Student: The target is the redox-sensing transcriptional repressor Rex from a Spirochaetota bacterium. Its surface mixes greasy side chains, charges and exposed backbone. How can a 94-residue minibinder cover the greasy parts without leaving polar groups buried and unpartnered?

The target sequence is: MIKGKDGTVIPKVVIERLPRYYRYFDWLDNQGEKISSKNLGDLMGSSASQVRLDLSYFGDFGQQGYGYNIKKLKSELAKILRINSRTNTIIIGVGNVGRALTRYKPFSSSGIYISALFDIKPSIIGEMVNNIMVHDIKNLAEYVTVNNIEIAIMAVPKEIANEIASSLVKCGIKGILNFAPLDLDLRNKIPVENIHIIDKILALSFMIKERPE

The starting binder is: SDRVFMIALILMMMIDDGDFDNEEVIDALEKAIDKDEDVSEEMRELFKEVFSLMRLAMKTKDPKKRPKIIKRIQKLLARLLEIDEEFEEEEEDS

The predicted pose of the binder on its target:
């Protein structure tokens, strides 16, 4: 359970919107000093009241009628999201997706640092991928403990995804970003974000068909 | 750019899942690349080859030919990510 500044339980949907608020404030930085809840809502496709409610969980960021200070709110969101801190992260599965994720520059600029990759294939254990070593998955638990790893990114085949997820929970991983093609059900154990990009593509494909010329 | 990375990642995941049957998705991704001002001419040519090979893979039923097409696509996508990373590093250093 995650609580706001006054101890109120924060809805999951509000937490999920925080990175989106940060992106808008990062974009708005150096374009003006303040933005109203109405104008921010218009940019984000949200109501002014939704914006005010969401941000109220995390502090007193604005004066009635004066709007939100862009630099102040960006700074406070960066602290909440730990963007200027270091979060040690590992990748499980060294296929094309796992290798590609080592090159995703927004990870490090957002405080996410890939410390190691893990795989079972002897032919790739010991390989350097973008200057990051591939370790034997047998050493996963020791590595996580010794190196204070908080997040695991799973890019494994679906057949082993549940087994790997169970091992990660047991060794003290605090959260999982899952690219494997199934939903992990760890609701009572640790936070999981399941990424199914095909769902977004199929929705986009439908919208393209329905769009008038 | 972030769009180049995300499109390459989407295509890699489509290949890994074996999902080649939606040409409209390929058309949408191609249009997104065409609109991106930060895509170099070299990257544009590589994407053209990738999209062409994706469409060829959709039409190819031969179990010997299709994996070779897929392997070529994967190599091009890896090259795209290398070029995109090099381009962004040069912009930061400038």
């Amino acid at each position: 359970m995650i609580k706001g500044k006054d101890g109120t339980v924060i809805p999951k949907v509000v937490i999920e919107r925080l990175p989106r608020y940060y992106r808008y404030f990062d974009w708005l930085d150096n374009q003006g000093e303040k933005i109203s809840s109405k104008n921010l809502g218009d940019l984000m496709g949200s109501s002014a009241s939704q914006v005010r409610l969401d941000l109220s969980y995390f502090g007193d960021f604005g004066q009635q009628g004066y709007g939100y200070n862009i630099k102040k709110l960006k700074s406070e969101l960066a602290k909440i999201l730990r963007i200027n801190s270091r979060t040690n992260t590992i990748i499980i599965g060294v296929g094309n997706v796992g290798r590609a994720l080592t090159r995703y520059k927004p990870f490090s600029s957002s405080g996410i640092y890939i410390s190691a990759l893990f795989d079972i294939k002897p032919s790739i254990i010991g390989e350097m991928v973008n200057n990051i070593m591939v370790h034997d998955i047998k050493n996963l638990a020791e590595y996580v403990t010794v190196n204070n790893i908080e997040i695991a990114i799973m890019a494994v085949p679906k057949e082993i995804a549940n087994e790997i997820a169970s091992s990660l929970v047991k060794c003290g991983i605090k959260g999982i970003l899952n690219f494997a093609p199934l939903d992990l059900d760890l609701r009572n154990k640790i936070p999981v974000e399941n990424i199914h990009i095909i769902d977004k593509i199929l929705a986009l494909s439908f919208m393209i068909k329905e769009r008038p010329e | 750019s972030d769009r180049v990375f995300m499109i390459a990642l989407i295509l890699m995941m489509m290949i890994d899942d074996g999902d080649f049957d939606n040409e409209e998705v390929i058309d949408a991704l191609e249009k997104a690349i065409d609109k991106d001002e930060d895509v170099s001419e070299e990257m544009r040519e590589l994407f053209k080859e990738v999209f062409s090979l994706m469409r060829l893979a959709m039409k190819t039923k031969d179990p010997k030919k299709r994996p070779k097409i897929i392997k070529r696509i994967q190599k091009l996508l890896a090259r795209l990510l290398e070029i995109d990373e090099e381009f962004e590093e040069e912009e930061e250093d400038s």

Tutor: We can ask that of each mutation. Every structure and binding outcome here is computed rather than measured.

Student: Round 1 makes E82D in the binder's helix 4. The starting design has no reliable placement on Rex, so E82's partners are unknown. Upgrade or downgrade?

Tutor: A predicted upgrade, making this the current lead. D82 forms a salt bridge and a backbone hydrogen bond with target R103. The shorter acid may hold that arginine more firmly.

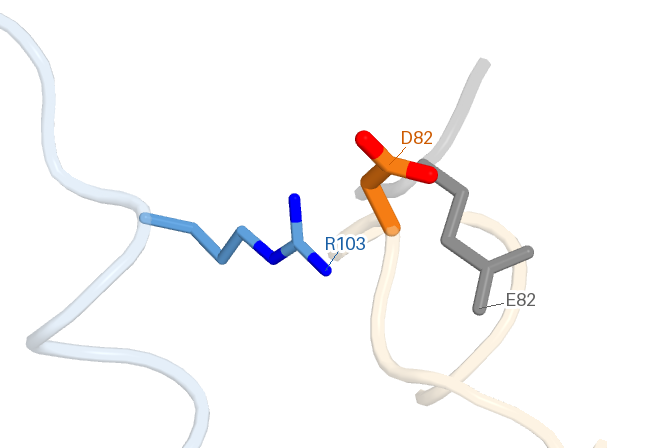
E82D beside target R103, with the old side chain gray, the new one orange and the target blue, as in the other close-ups. Each close-up shows one of several predicted models, with close polar atoms joined by dashes; the text counts only contacts that most of the models share.

Student: Round 2 combines D17Y in helix 1 and Q74S in helix 4. D17 grazes target P181, and Q74 grazes target N96. Is binding increased, decreased or unchanged?

Tutor: Greatly increased in the prediction, and both are kept. Y17 lies against target F179, A180 and P181 and hydrogen-bonds to the V156 backbone, while S74 hydrogen-bonds to N96. Tyrosine plausibly suits a greasy patch edged by backbone. But the whole binder shifts, with helix 1 gaining contacts around target G95, N96 and A100 and losing others around R103 to P106, so credit cannot be divided.

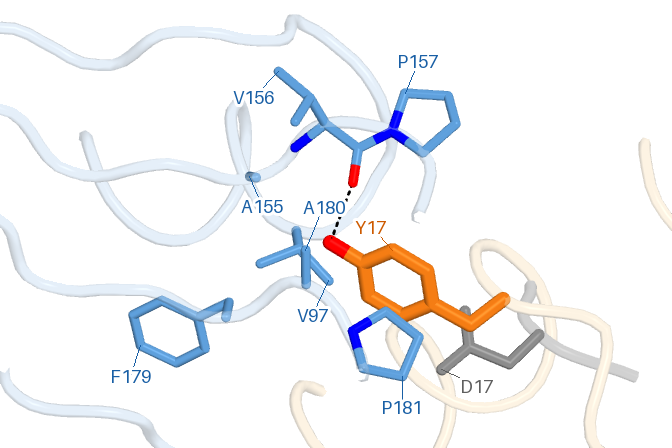
D17Y among target V97, A155, V156, P157, F179, A180 and P181.

Student: Round 3 tries I15V and K35N. I15 in helix 1 rests on target N96, and K35 sits in a loop away from the interface. What should I expect?

Tutor: Expect weaker binding, so the lead stands. Neither new residue holds a target contact, and binder E85 loses its salt bridge to R103. Valine may be too short to reach N96, though K35N could contribute.

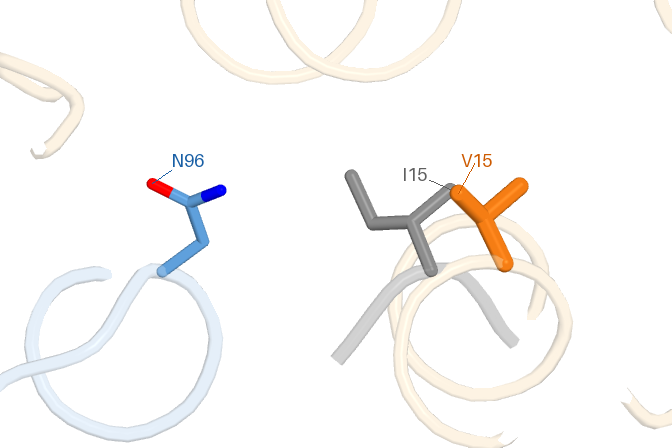
I15V near target N96.

Student: Round 4 is M13V in helix 1, where methionine touches target V97 and F179. What does that do to binding strength?

Tutor: Probably strengthens it, and V13 joins the lead. It keeps V97 but gives up F179, so contacts alone don't explain the gain. Perhaps a compact side chain fits with less strain.

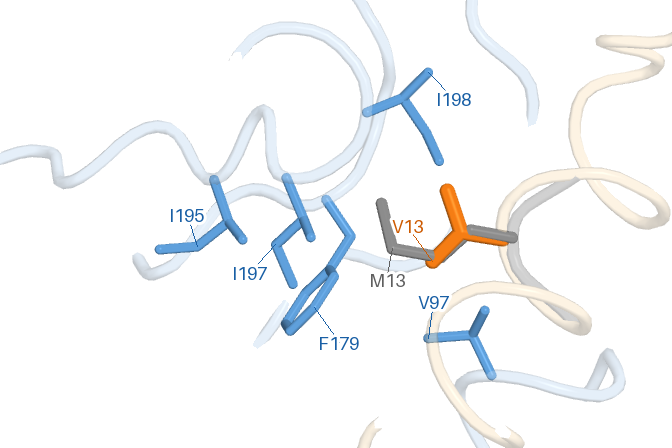
M13V with target V97, F179, I195, I197 and I198.

Student: Round 5 pairs F5Y and L29R. F5 in helix 1 lies against target A100 and Y104, while L29 in helix 2 has no lasting partner on Rex. Favourable or unfavourable?

Tutor: Unfavourable, by prediction, and both are dropped. Y5 keeps those neighbours and hydrogen-bonds to the A100 backbone, and R29 brushes target L204. However, binder L9 loses target L101, and binder N22 and V25 lose L202. Adding polarity may unsettle this greasy face.

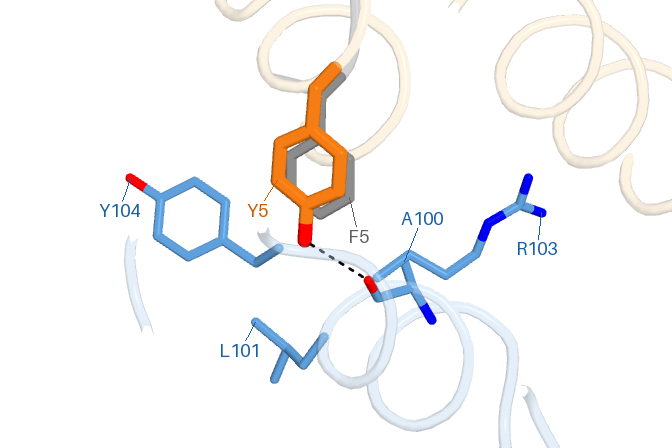
F5Y with target A100, L101, R103 and Y104.

Student: Round 6 brings A28V in helix 2, E37P in a loop, and A78D and E89D in helix 4. Of the old residues, only A78 reaches Rex, grazing R103. Upgrade or downgrade?

Tutor: A modelled upgrade, and all four carry forward. V28 settles against target I201 and S205, D78 and D89 skim R103 and K105 respectively, and P37 stays clear. Valine filling space that alanine left empty is an appealing explanation, but it is never tested alone.

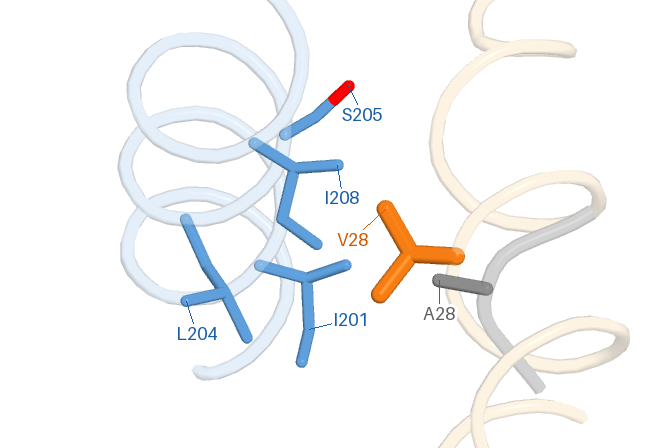
A28V with target I201, L204, S205 and I208.

Student: Round 7 is D62S, at a loop position that doesn't engage the target. How would you classify its effect?

Tutor: Predicted binding is essentially unchanged, and the lead stays. S62 doesn't engage Rex either, which probably explains it, although a few contacts elsewhere come and go.

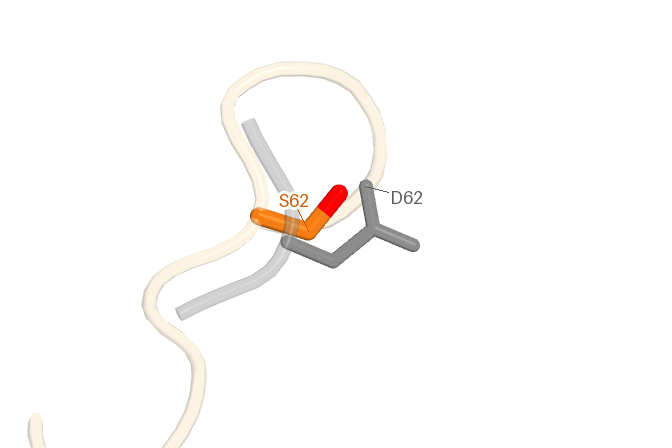
D62S, with no target residue close enough to draw.

Student: Round 8 makes M12A, D19Q, D38E and S74N. M12 in helix 1 covers target N96 and A100, and S74 hydrogen-bonds to N96. In the loops, D19 grazes target I198 and D38 touches nothing on Rex. What should I expect?

Tutor: Weaker binding, likely, so none is kept. A12 touches N96 and V97 but misses A100. N74 retains the hydrogen bond, Q19 brushes P181 and I198, and E38 stays away. Losing methionine's reach may matter, but the four effects are entangled.

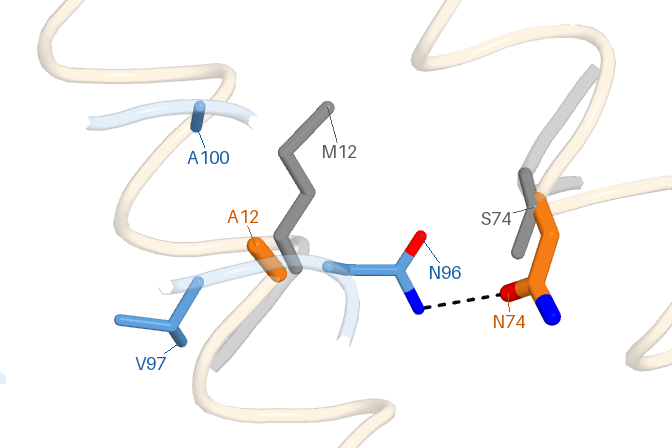
M12A and S74N with target N96, V97 and A100.

Student: Round 9 tries M6V and N22I. M6 in helix 1 skims target Y104 and I197, and loop residue N22 leans on target L202. Would binding strengthen or weaken?

Tutor: Probably weaken, and the lead is retained. V6 no longer reaches Rex, while I22 still meets L202. Branched side chains might suit this helix and loop less well, but the contacts say little about the cause.

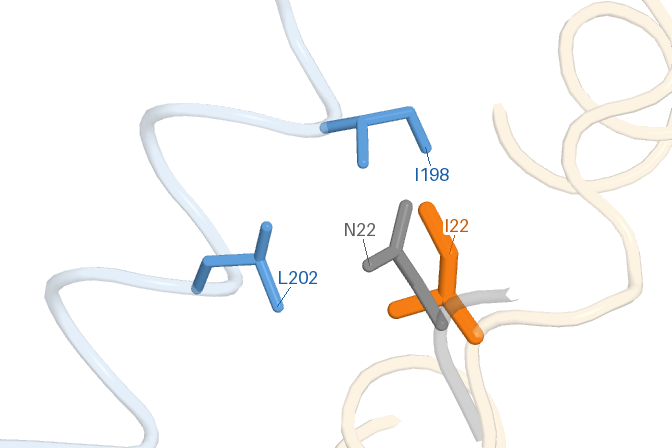
N22I with target I198 and L202.

Student: Round 10 makes M12Y and D16N in helix 1. M12 covers target N96 and A100. D16 nestles against G95, N96 and V97, hydrogen-bonding to N96 and to the backbone of N96 and V97. Is the pair favourable?

Tutor: It is predicted to be unfavourable and is set aside. Y12 keeps methionine's partners, but N16 loses G95 and hydrogen-bonds only to the N96 backbone. Backbone NH groups at the start of a helix often welcome a carboxylate, which an amide imitates poorly. Tyrosine's bulk could also contribute.

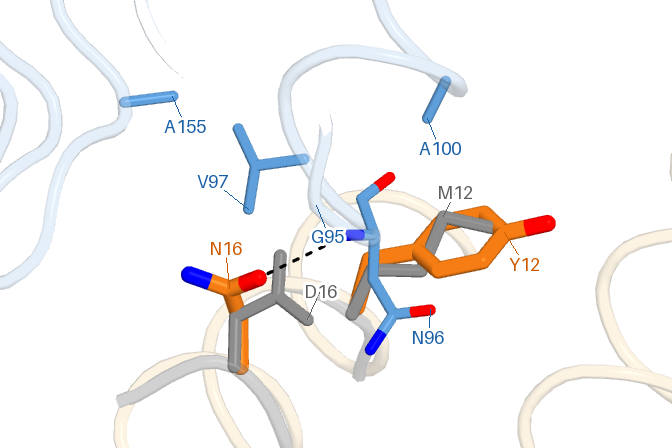
D16N and M12Y with target G95, N96, V97, A100 and A155.

Student: Round 11 combines Y17I and E88W. Y17 spans target F179, A180 and P181 and bonds to the V156 backbone. E88 in helix 4 forms a salt bridge with target K105. Upgrade or downgrade?

Tutor: A large predicted downgrade, so both are discarded. I17 keeps only P181, and W88 finds no stable partner. Isoleucine lacks the ring and hydroxyl, and tryptophan lacks the charge, so either loss could be costly.

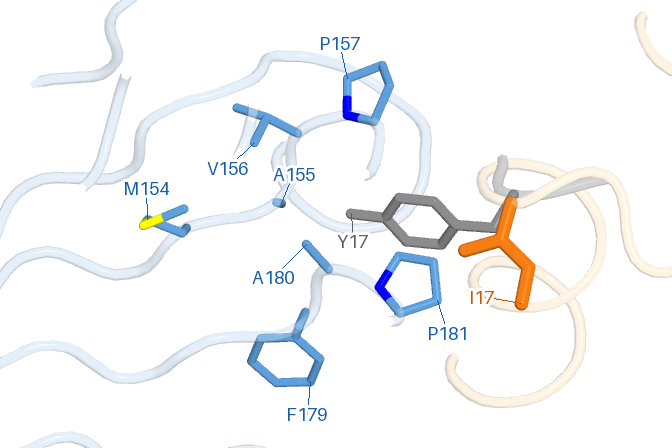
Y17I among target M154, A155, V156, P157, F179, A180 and P181.

Student: Round 12 is D2E, early in helix 1, where aspartate just reaches target P106. Is binding increased, decreased or unchanged?

Tutor: About unchanged in the model, so D2 remains. The longer E2 rests on P106, but binder F5 slips off R103. An extra contact at the rim seems to be worth little.

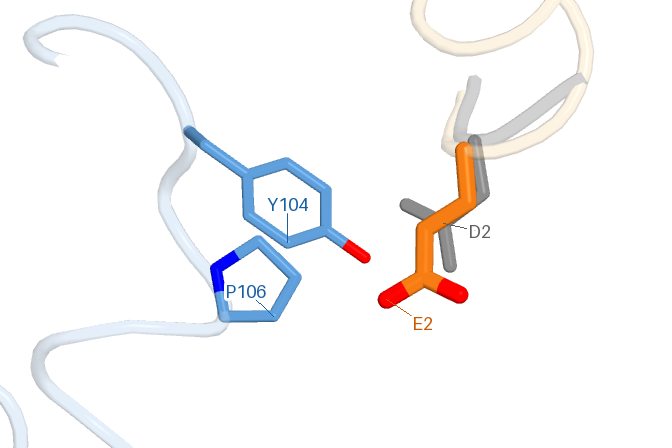
D2E near target Y104 and P106.

Student: Round 13 makes I10S and L11F in helix 1. I10 presses against target I197 and I201, and L11 makes no persistent contact with Rex. What should I expect?

Tutor: Expect stronger binding, and both enter the lead. S10 only brushes I197, I198 and I201, and F11 stays off the target. Yet binder L9 gains I197, V28 gains L204 and L29 gains I201. A smaller residue may let its neighbours close in, or F11 may adjust the binder's own core.

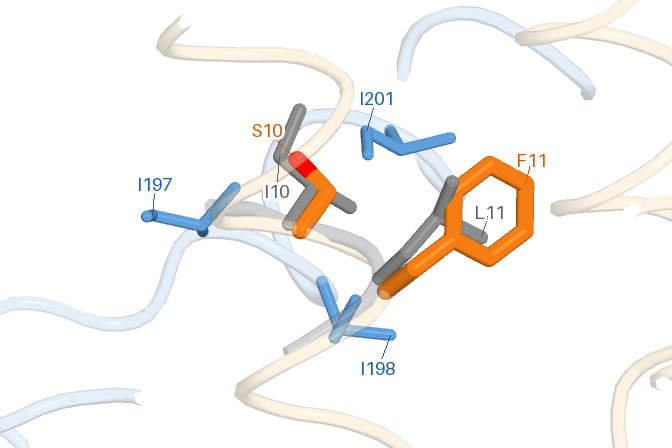
I10S and L11F with target I197, I198 and I201.

Student: Round 14 is D21G, at a loop residue with no regular target partner. What happens to binding strength, if anything?

Tutor: It probably weakens, so D21 stays. G21 grazes target I198, and neighbouring binder N22 loses L202. Glycine may loosen a loop that positions interface residues.

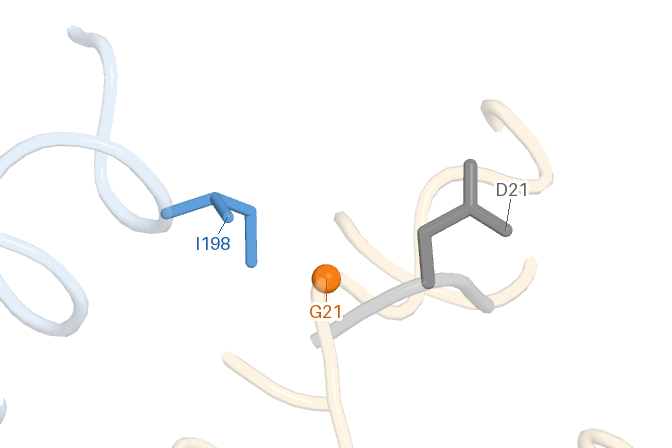
D21G near target I198, with the old binder laid onto the new pose.

Student: Round 15 is E45A in helix 3, where glutamate is clear of Rex. Favourable or unfavourable?

Tutor: Neither; it looks neutral in the prediction, and the lead holds. A45 is also clear of Rex, and alanine generally sits comfortably in helices.

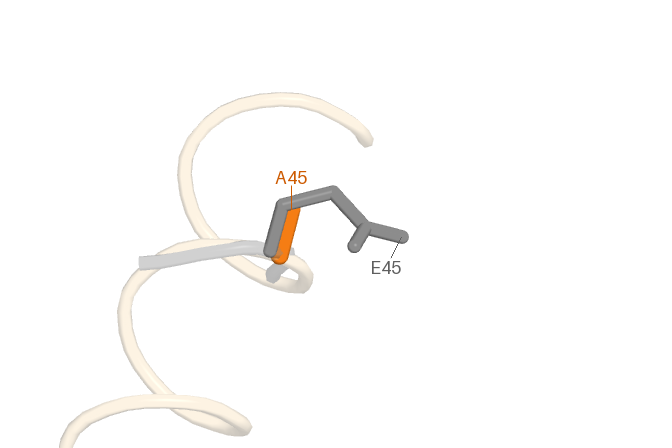
E45A, with no target residue near enough to show.

Student: Round 16 tries D19Q alone. The loop aspartate grazes target I198. Upgrade or downgrade?

Tutor: A predicted sideways move, which is not adopted. Q19 touches P181 and I198 only lightly. That suggests the other mutations caused round 8's decline, although the lead has changed since.

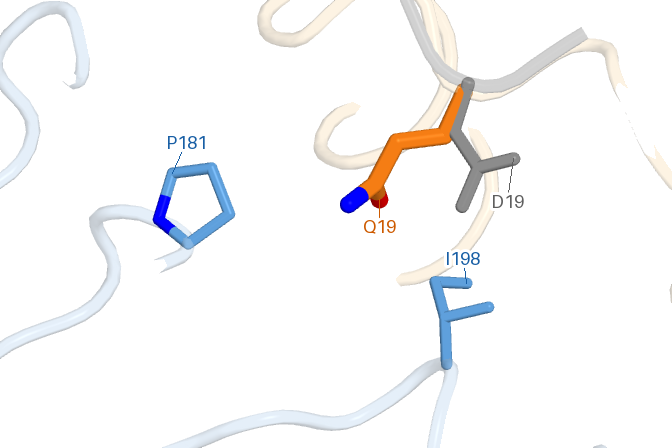
D19Q with target P181 and I198.

Student: Round 17 pairs D19Q with E41P in helix 3. D19 grazes target I198, and E41 is off the interface. How would you classify this pair?

Tutor: Computed binding is roughly unchanged, leaving the same lead. Q19 makes the same light contacts, and P41 makes none. Proline is probably tolerated because it falls near the start of its helix.

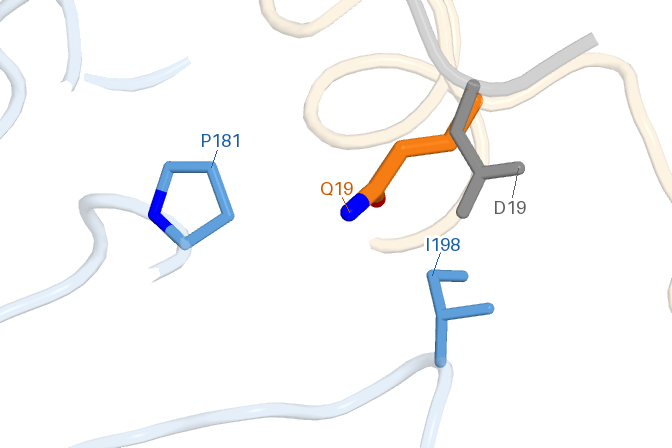
D19Q beside target P181 and I198.

Student: Round 18 makes D16L and N22Y. D16 holds its hydrogen bonds to target N96 and V97, and N22 leans on L202. What should I expect?

Tutor: Expect much weaker binding, so neither is kept. L16 touches V97, A155, V156, P157 and F179 but makes no hydrogen bonds, and Y22 moves to I198. Binder Y17 loses F179 and its bond to V156. Leucine may both strand polar groups and crowd the tyrosine, though N22Y may share the blame.

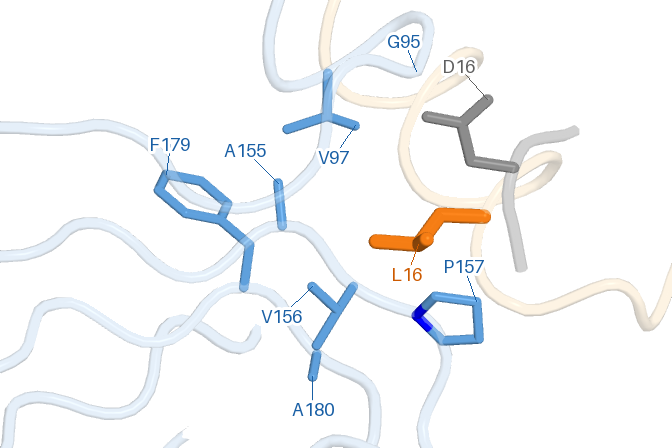
D16L among target G95, V97, A155, V156, P157, F179 and A180.

Student: Which design is best overall?

Tutor: The lead from round 13, carrying I10S, L11F, M13V, D17Y, A28V, E37P, Q74S, A78D, E82D and E89D. It is predicted to bind far better than the start, with a confidently modelled interface.

Its sequence is: SDRVFMIALSFMVMIDYGDFDNEEVIDVLEKAIDKDPDVSEEMRELFKEVFSLMRLAMKTKDPKKRPKIIKRISKLLDRLLDIDEEFEDEEEDS

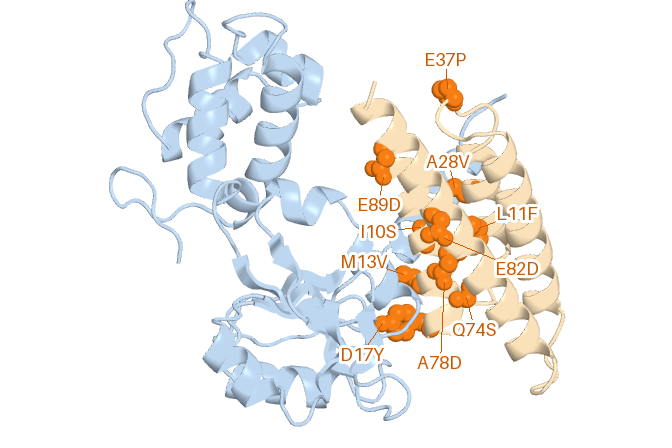
The final complex, with the target pale blue, the binder pale orange and side chains that differ from the start as orange spheres.

Student: So what does this target want from a binder?

Tutor: The predictions favour two neighbouring polar anchors: aspartate at binder position 16, bonding to target N96 and V97, and tyrosine at 17, covering F179 to P181 and bonding to the V156 backbone. Both of the largest declines replace one of these, though always alongside another mutation.

Around them, the predictions favour well-fitted nonpolar side chains. Binder F5, L9, M12 and a compact V13 cover the target helix from N96 to Y104, while M14, V25, V28 and L29 meet the stretch from I198 to S205. Serine at 10, paired with F11, does better than the original pair. At the edges, binder S74 bonds to N96, and acids face the target's positive charges: D82 and E85 with R103, E88 and D89 with K105, and E24 with K209.

They argue against trading the anchors for plain hydrophobes, putting glycine at 21, and probably adding polarity at 5 and 29 together. Single changes at remote positions 45 and 62 offer little, and touching more of Rex does not by itself improve predicted binding.